# Designing an antibody against CbpM

The target is the chaperone modulator CbpM from Gammaproteobacteria.

Target sequence: MANPNLEQLSGLLLDHAQTLSLAELCRCCAIPAEQVLIMVEQGIIEPQETRITTSRWVFASPQILRLKAAMRLQHDLGINIAGAALALDLLDEVKQLRQQLKAYQRRLDTIEAHE

Starting antibody Fv, with heavy (H:) and light (L:) chains each numbered sequentially: VH: QVQLQESGPGLVKPSETLSLTCTVSGGSISDVSYYWGWIRQPPGKGLEWIGSINHTGSTYYNPSLKSRVTISVDTSKNQFSLKMNSMTAADTAVYYCARIEVYATRGGRIRLHFVFEYWGQGTLVTVSS VL: QSALTQPPSVSGAPGQRVAISCTGSSANIGAGNVVHWYQQLPRTAPKLLIYGNSDRPSGVPDRFSGSQSGTSASLVITGLQPEDEADYFCQSNDDFLRATVFGTGTKVTVL

Predicted starting complex, target first:
Amino acid sequence: MANPNLEQLSGLLLDHAQTLSLAELCRCCAIPAEQVLIMVEQGIIEPQETRITTSRWVFASPQILRLKAAMRLQHDLGINIAGAALALDLLDEVKQLRQQLKAYQRRLDTIEAHE
Amino acid sequence: QVQLQESGPGLVKPSETLSLTCTVSGGSISDVSYYWGWIRQPPGKGLEWIGSINHTGSTYYNPSLKSRVTISVDTSKNQFSLKMNSMTAADTAVYYCARIEVYATRGGRIRLHFVFEYWGQGTLVTVSS
Amino acid sequence: QSALTQPPSVSGAPGQRVAISCTGSSANIGAGNVVHWYQQLPRTAPKLLIYGNSDRPSGVPDRFSGSQSGTSASLVITGLQPEDEADYFCQSNDDFLRATVFGTGTKVTVL
Repeated sequence: MANPNLEQLSGLLLDHAQTLSLAELCRCCAIPAEQVLIMVEQGIIEPQETRITTSRWVFASPQILRLKAAMRLQHDLGINIAGAALALDLLDEVKQLRQQLKAYQRRLDTIEAHE
Repeated sequence: QVQLQESGPGLVKPSETLSLTCTVSGGSISDVSYYWGWIRQPPGKGLEWIGSINHTGSTYYNPSLKSRVTISVDTSKNQFSLKMNSMTAADTAVYYCARIEVYATRGGRIRLHFVFEYWGQGTLVTVSS
Repeated sequence: QSALTQPPSVSGAPGQRVAISCTGSSANIGAGNVVHWYQQLPRTAPKLLIYGNSDRPSGVPDRFSGSQSGTSASLVITGLQPEDEADYFCQSNDDFLRATVFGTGTKVTVL
């Protein structure tokens, strides 16, 4: 069974809680604050504001989901945090390119229909 | 509101060990966001950071004092402690405990800085024969 | 030799502006390490006044401001009031000493 704290974190996101503090994130994901800081350094996640003390950091739902994805990549692929960061960046780029391709196809369909 | 209170002897003989305890109330020493620190101030002089500890027992010490300083934490009592060996007259000071916020900066890597957010009232420790 | 040097004292009349320098080096402020400031009223513990060069904690009046340039930082008090009479200390990390260090301290006297 996956980590029960990860399942509980998903429930928190559905319960209208829009943000988690650093302490809440660490508790729910069962990871130390030092590891969350490394994930911020690597660009995996980003708090809403960085120019404040870390006790005041909050992480919105998309950032929390990226944390879960990074943890799964590390576990499932046996890669380090830097590898997970690269994988997430590449997946984002593929998604973006696919969206652009769909948009270009719709524009082409529209042009051909007016001919 | 978090509050910190130092306790321990006010008089220590030369060469003996100072032992101080800081009791935290209105907050939890187990909070992963914070470090807990000791700072001292000789009478009429400036401030010197001694060391810091988090709830897992991870420590940072001032290298100038490290050889004779031990900081420990007891999360069940909501306390952390300072021991300093081989006390001399130069160690006479007001000793403060403090809650430490971590301030992060970015410049390639995240750099962590201690911010001494809340301080205890301080306790005078005199080293005298 | 202290890693962070401050003038021993500064003074001003009520309502005036005073500035307190914190002079460091390439090992601390010049390495990009931020500066924090503390106010110590007579016979009391220090109180956090400014953190991260220029940010004020809740409850600190906006007449206190901080800045950093090069290897130095400055605390400015505008509209000086009698209750501002205190000792002020800067703090920063020093990469050579591998420690967080406090400045030498500045007594502010209100005339």

None of these antibodies was made or assayed, so all structures and binding effects are predictions.

## 1. Positions H:35 and H:102

What happens with two replacements, Y to Q at position H:35 and V to T at position H:102? H:Y35 only grazes target E34. H:V102 rests against target T54 and hydrogen-bonds to it, backbone to backbone.

Result: The pair is predicted to be tolerated, with no gain, and the parent stays. H:Q35 finds no lasting partner, while H:T102 keeps the backbone pairing. Elsewhere, H:H55 and H:Y60 reach target A33 and E34, and H:I110 leaves E41. Threonine is shaped much like valine, which may explain why the pairing survives.

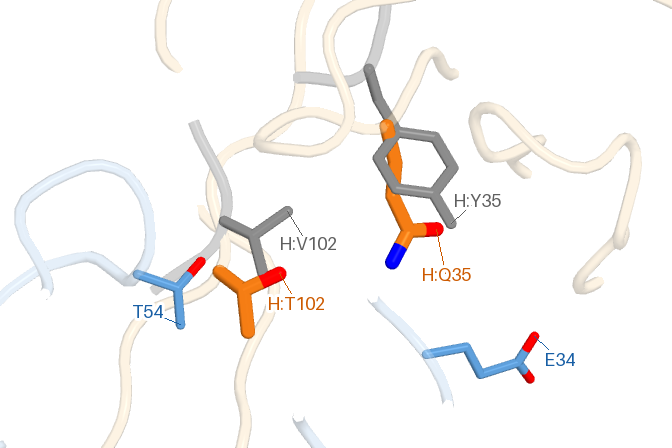
H:Y35 to Q and H:V102 to T with target E34 and T54, showing old side chains in gray, new ones in orange and target residues in blue. Only one of the repeated predictions is pictured each time, with dashes for its possible hydrogen bonds; some don't hold up in repeat predictions, and the text doesn't count them.

## 2. Position H:31

Does D to E at position H:31 make a difference? This aspartate, in the first heavy-chain binding loop, has no consistent contact with the target.

Result: The mutant comes out level in the prediction, so the parent is kept. H:E31 also stays clear of the target, and H:E101 loses its hydrogen bond to target T53. Lengthening a side chain that touches nothing, while keeping its charge, probably changes little.

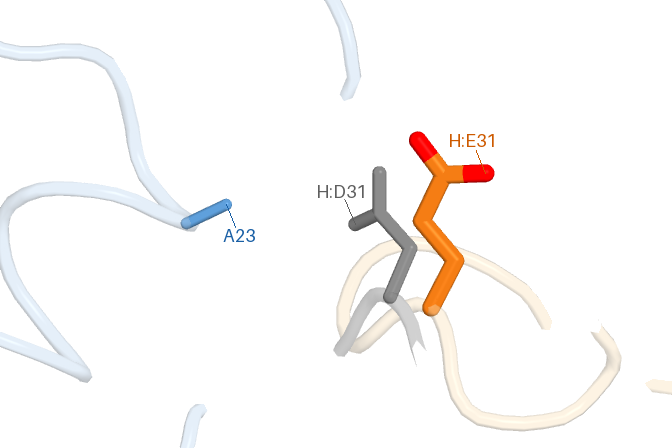
H:D31 to E, shown with target A23.

## 3. Position H:101

What does E to I at position H:101 do? The glutamate, in the third heavy-chain loop (CDR-H3), lies against target T53 and hydrogen-bonds to T53 and S55.

Result: This replacement is predicted to impair binding and is dropped. The mutant cannot be placed reliably on the target, so its contacts are unknown. A branched, oily side chain may be a poor neighbor for these target hydroxyl groups.

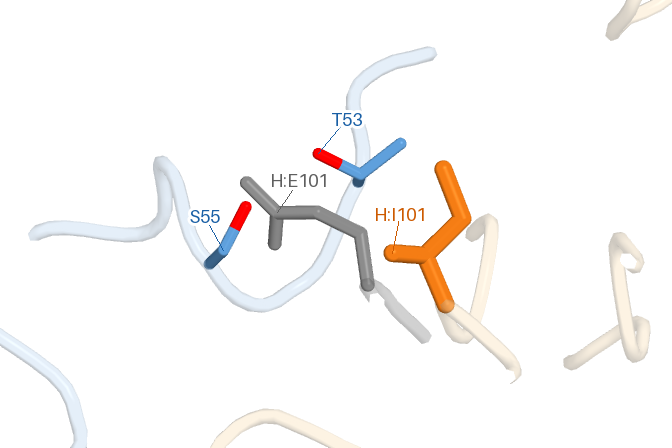
H:E101 to I, shown with target T53 and S55.

## 4. Positions H:108 and H:112

How does the antibody fare with G to Q at position H:108 and L to Y at position H:112? Both are in CDR-H3, where H:G108 brushes target E41 and H:L112 leans on target L37.

Result: The mutant is far superior by the score and becomes the parent. H:Y112 touches target L37, T54 and W57 and hydrogen-bonds to the L37 backbone, whereas H:Q108 makes no lasting contact. H:A104 gains contact with target T50 and a backbone pairing with I52, and H:Y60 bonds to E34. The bond from H:E101 to T53 is lost.

Tyrosine offers both a broad ring and a hydrogen-bond donor, which plausibly suits a hydrophobic patch with exposed backbone. The replacements arrive together, however, so neither can take sole credit.

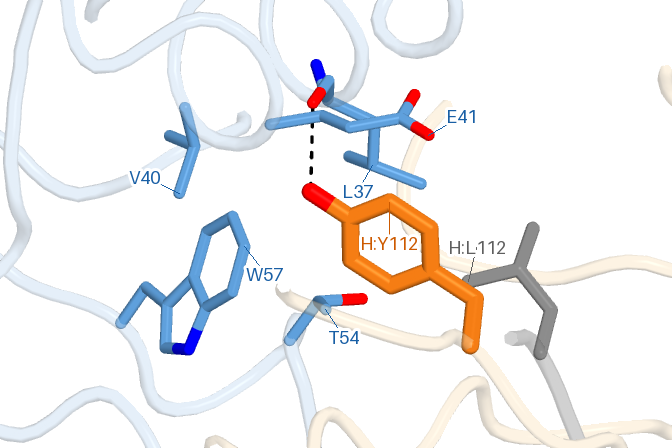
H:L112 to Y, shown with target L37, V40, E41, T54 and W57.

## 5. Positions H:102 and H:104

What follows from V to Y at position H:102 together with A to Q at position H:104? H:V102 sits against target T54 and pairs with its backbone. H:A104 touches target T50 and W57 and pairs with the backbone of I52.

Result: The mutant comes out behind in the prediction, and the parent stands. H:Y102 keeps hold of T54 and adds L37, but H:Q104 retains only W57. H:S58 and H:Y60 lose their bonds to target E34, and H:I110 leaves V40, although H:E101 gains bonds to T53 and S55. The larger side chains may keep the loop from settling closely, and either could be responsible.

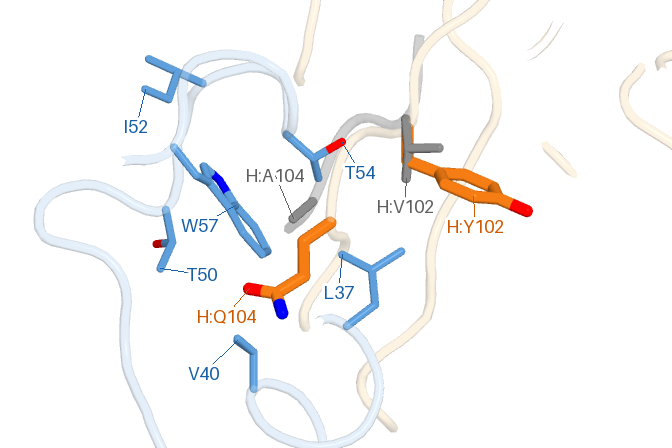
H:V102 to Y and H:A104 to Q, shown with target L37, V40, T50, I52, T54 and W57.

## 6. Position H:55

What is the effect of H to Y at position H:55? In the parent, this histidine in the second heavy-chain loop has no regular partner on the target.

Result: The replacement is predicted to improve binding and is carried forward. H:Y55 hydrogen-bonds to the backbone of target A33, while H:V32 loses contact with C26. Tyrosine's greater reach probably lets its hydroxyl meet a helix backbone that histidine falls short of.

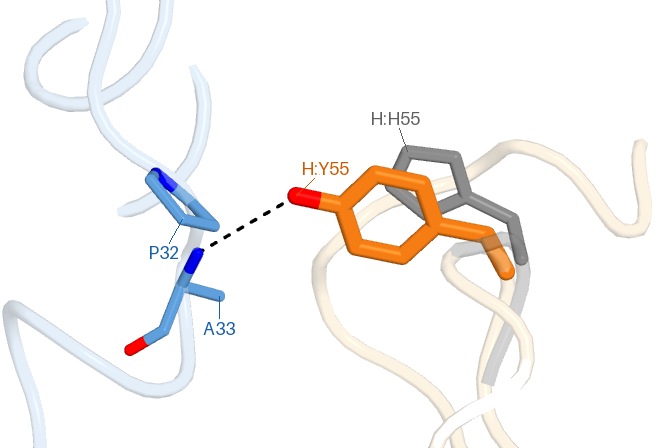
H:H55 to Y, shown with target P32 and A33.

## 7. Position H:103

How does Y to W at position H:103 play out? The CDR-H3 tyrosine lies along target loop residues R51, I52 and T53.

Result: Tryptophan is predicted to be highly damaging, and the parent is retained. H:W103 touches R51 and T53 but not I52, and neighboring H:A104 loses its backbone pairing with I52. H:R106 gives up its salt bridge to target E46 and sits close to the similarly charged R51. The bulky double ring seems to push this stretch of CDR-H3 out of alignment.

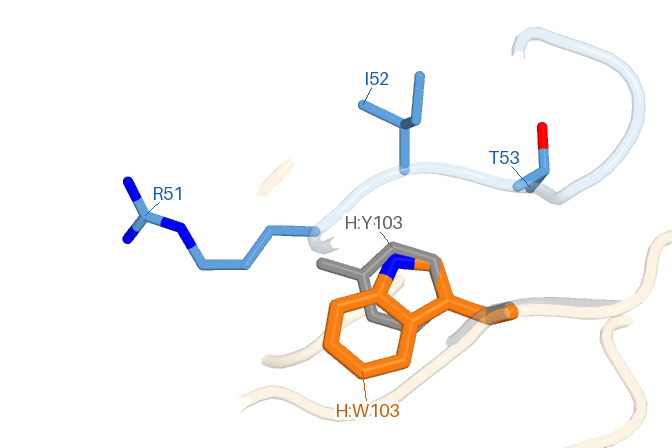
H:Y103 to W, shown with target R51, I52 and T53.

## 8. Position H:103

And what about Y to L at position H:103? The parent still has tyrosine here, in contact with target R51, I52 and T53.

Result: Leucine comes out ahead in the prediction, making this mutant the new parent. H:L103 stays against I52 and T53 and lets go of R51. No added contact explains the gain. A compact hydrophobic side chain may simply fit this loop more easily than an aromatic ring.

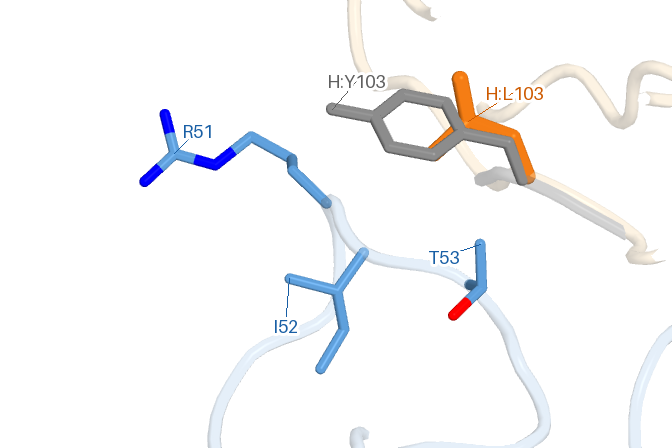
H:Y103 to L, shown with target R51, I52 and T53.

## 9. Position H:32

What comes of V to W at position H:32? The valine, in the first heavy-chain loop, nestles against target helix residues L22, A23 and A33.

Result: The mutant is inferior by the score and is set aside. H:W32 keeps A23 but trades L22 and A33 for C26, I31 and P32. H:Y55 loses its bond to the A33 backbone, though H:V102 gains one to T54. Tryptophan probably cannot sit where valine does, and appears to disturb the nearby tyrosine as it shifts.

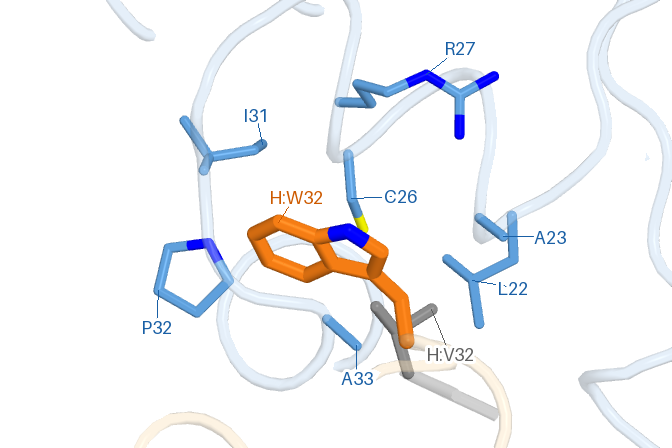
H:V32 to W, shown with target L22, A23, C26, R27, I31, P32 and A33.

## 10. Position H:101

How does the prediction respond to E to S at position H:101? In the present parent, the glutamate touches target T53 and hydrogen-bonds to S55.

Result: Serine is predicted to be tolerated, without an advantage, so glutamate stays. H:S101 keeps the T53 contact but not the S55 bond. Neither that bond nor the charge seems essential, which suggests that the trouble with isoleucine in mutant 3 lies in its shape or oiliness.

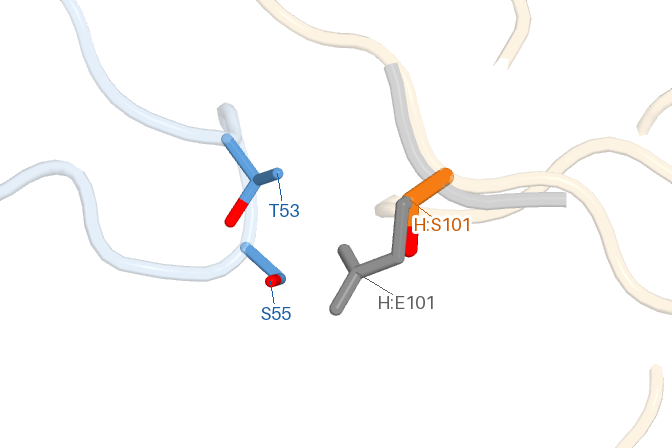
H:E101 to S, shown with target T53 and S55.

## 11. Positions H:104 and L:51

What happens when A to N at position H:104 is combined with Y to E at position L:51? H:A104 touches target T50 and W57 and pairs with the I52 backbone. L:Y51, a framework residue, just skims target R56.

Result: The pair is predicted to impair binding severely and is discarded. No trustworthy bound structure emerges. Asparagine may crowd the alanine's site, as glutamine might in mutant 5, but the new light-chain charge could also be responsible.

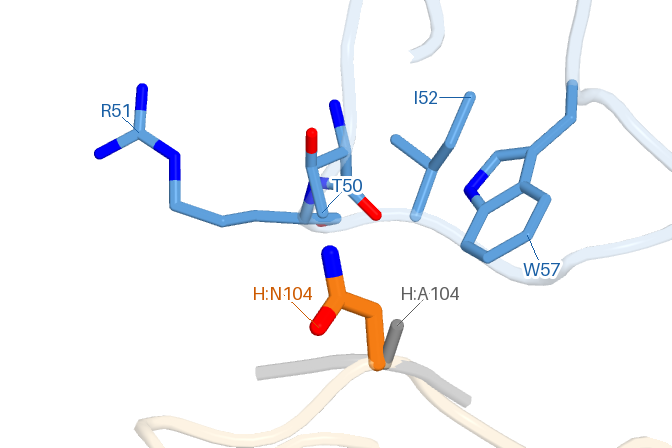
H:A104 to N, with the mutant overlaid on the parent's pose, shown with target T50, R51, I52 and W57.

## 12. Position H:112

What does Y to T at position H:112 change? The tyrosine rests against target L37 and W57 and hydrogen-bonds to the L37 backbone.

Result: Threonine comes out behind in the prediction, so tyrosine remains. H:T112 instead touches and hydrogen-bonds to target E41. H:S33 gains T54 and H:Y35 gains L37, but H:Y35 and H:S58 lose their bonds to E34, and H:V32 leaves A33. Threonine is probably too short to span L37 and W57, and the new polar contacts do not appear to compensate.

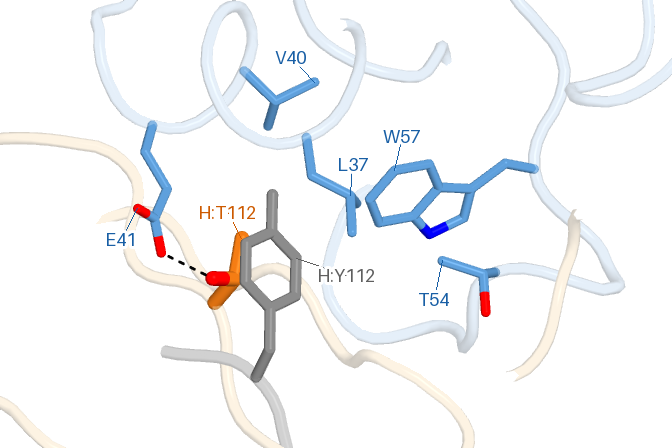
H:Y112 to T, shown with target L37, V40, E41, T54 and W57.

## 13. Positions H:103 and H:112

Where do L to Y at position H:103 and Y to I at position H:112 lead? H:L103 touches target I52 and T53. H:Y112 touches target L37 and W57 and bonds to the L37 backbone.

Result: By the score this mutant is far inferior, and it is not kept. Its position on the target is too uncertain to read contacts from. It reverses the gain of mutant 8 and removes the ring and hydroxyl at H:112. Both changes may contribute, in unknown shares.

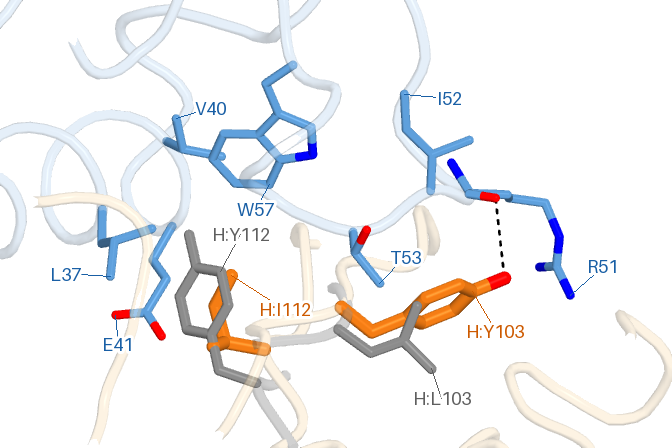
H:L103 to Y and H:Y112 to I, shown with target L37, V40, E41, R51, I52, T53 and W57.

## 14. Position H:103

What is the outcome of L to G at position H:103? The leucine lies against target I52 and T53.

Result: Glycine is predicted to be damaging, and the parent is unchanged. H:G103 makes only glancing contact with T53. H:A104 loses T50 and its pairing with I52, and H:V32 leaves L22, while H:V102 gains a bond to T54. Without a side chain, the loop probably has less grip and more freedom to drift.

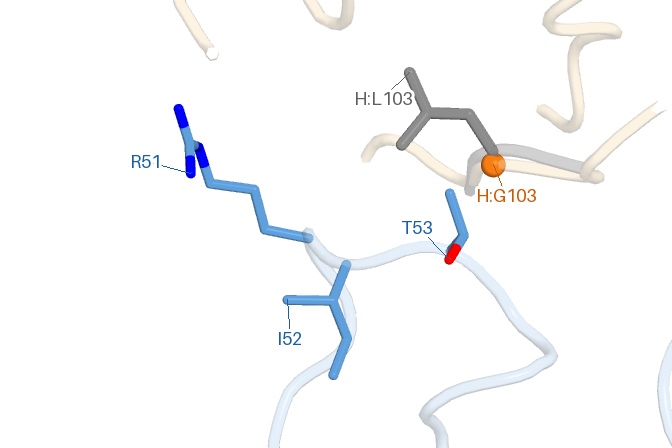
H:L103 to G, shown with target R51, I52 and T53.

## The best design and what CbpM favors

The best design is mutant 8, which carries H:Y55, H:L103, H:Q108 and H:Y112. It comes out far ahead of the starting antibody in the prediction, with a confidently modelled interface.

Final sequence: VH: QVQLQESGPGLVKPSETLSLTCTVSGGSISDVSYYWGWIRQPPGKGLEWIGSINYTGSTYYNPSLKSRVTISVDTSKNQFSLKMNSMTAADTAVYYCARIEVLATRGQRIRYHFVFEYWGQGTLVTVSS VL: QSALTQPPSVSGAPGQRVAISCTGSSANIGAGNVVHWYQQLPRTAPKLLIYGNSDRPSGVPDRFSGSQSGTSASLVITGLQPEDEADYFCQSNDDFLRATVFGTGTKVTVL

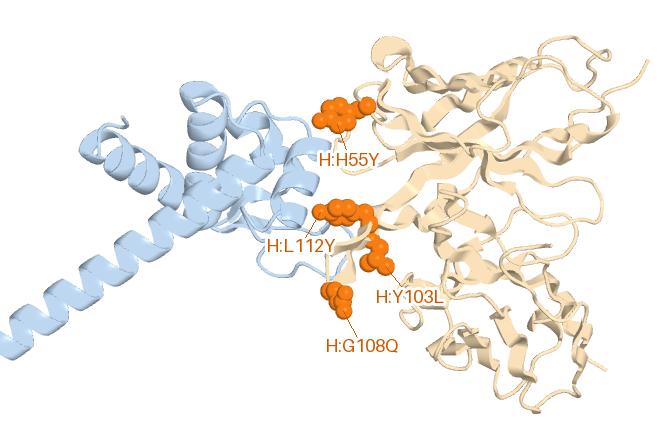
The whole final complex, with the target in pale blue, the antibody in pale orange and side chains that differ from the start as orange spheres.

The predictions favor a CDR-H3 that lies close along the target loop, with H:V102 and H:A104 pairing with the backbones of T54 and I52. Between them, H:103 does best with a medium hydrophobic side chain: leucine is ahead of tyrosine, while tryptophan and glycine both lose ground. Polar glutamate or serine suits H:101, and H:R106 forms a salt bridge with target E46.

On the target's helices, the predictions favor tyrosines that reach the backbone: H:Y55 at A33, and H:Y112 at L37, where it also touches W57. Compact H:V32 fits against target L22, A23 and A33, and H:I110 covers V40 and E41. H:Y35, H:N54 and H:S58 supply hydrogen bonds to target E34.

The predictions argue against tryptophan at H:32 or H:103, isoleucine at H:101 and shorter side chains at H:112. Enlarging H:A104 also looks risky, although it is only ever changed alongside another replacement.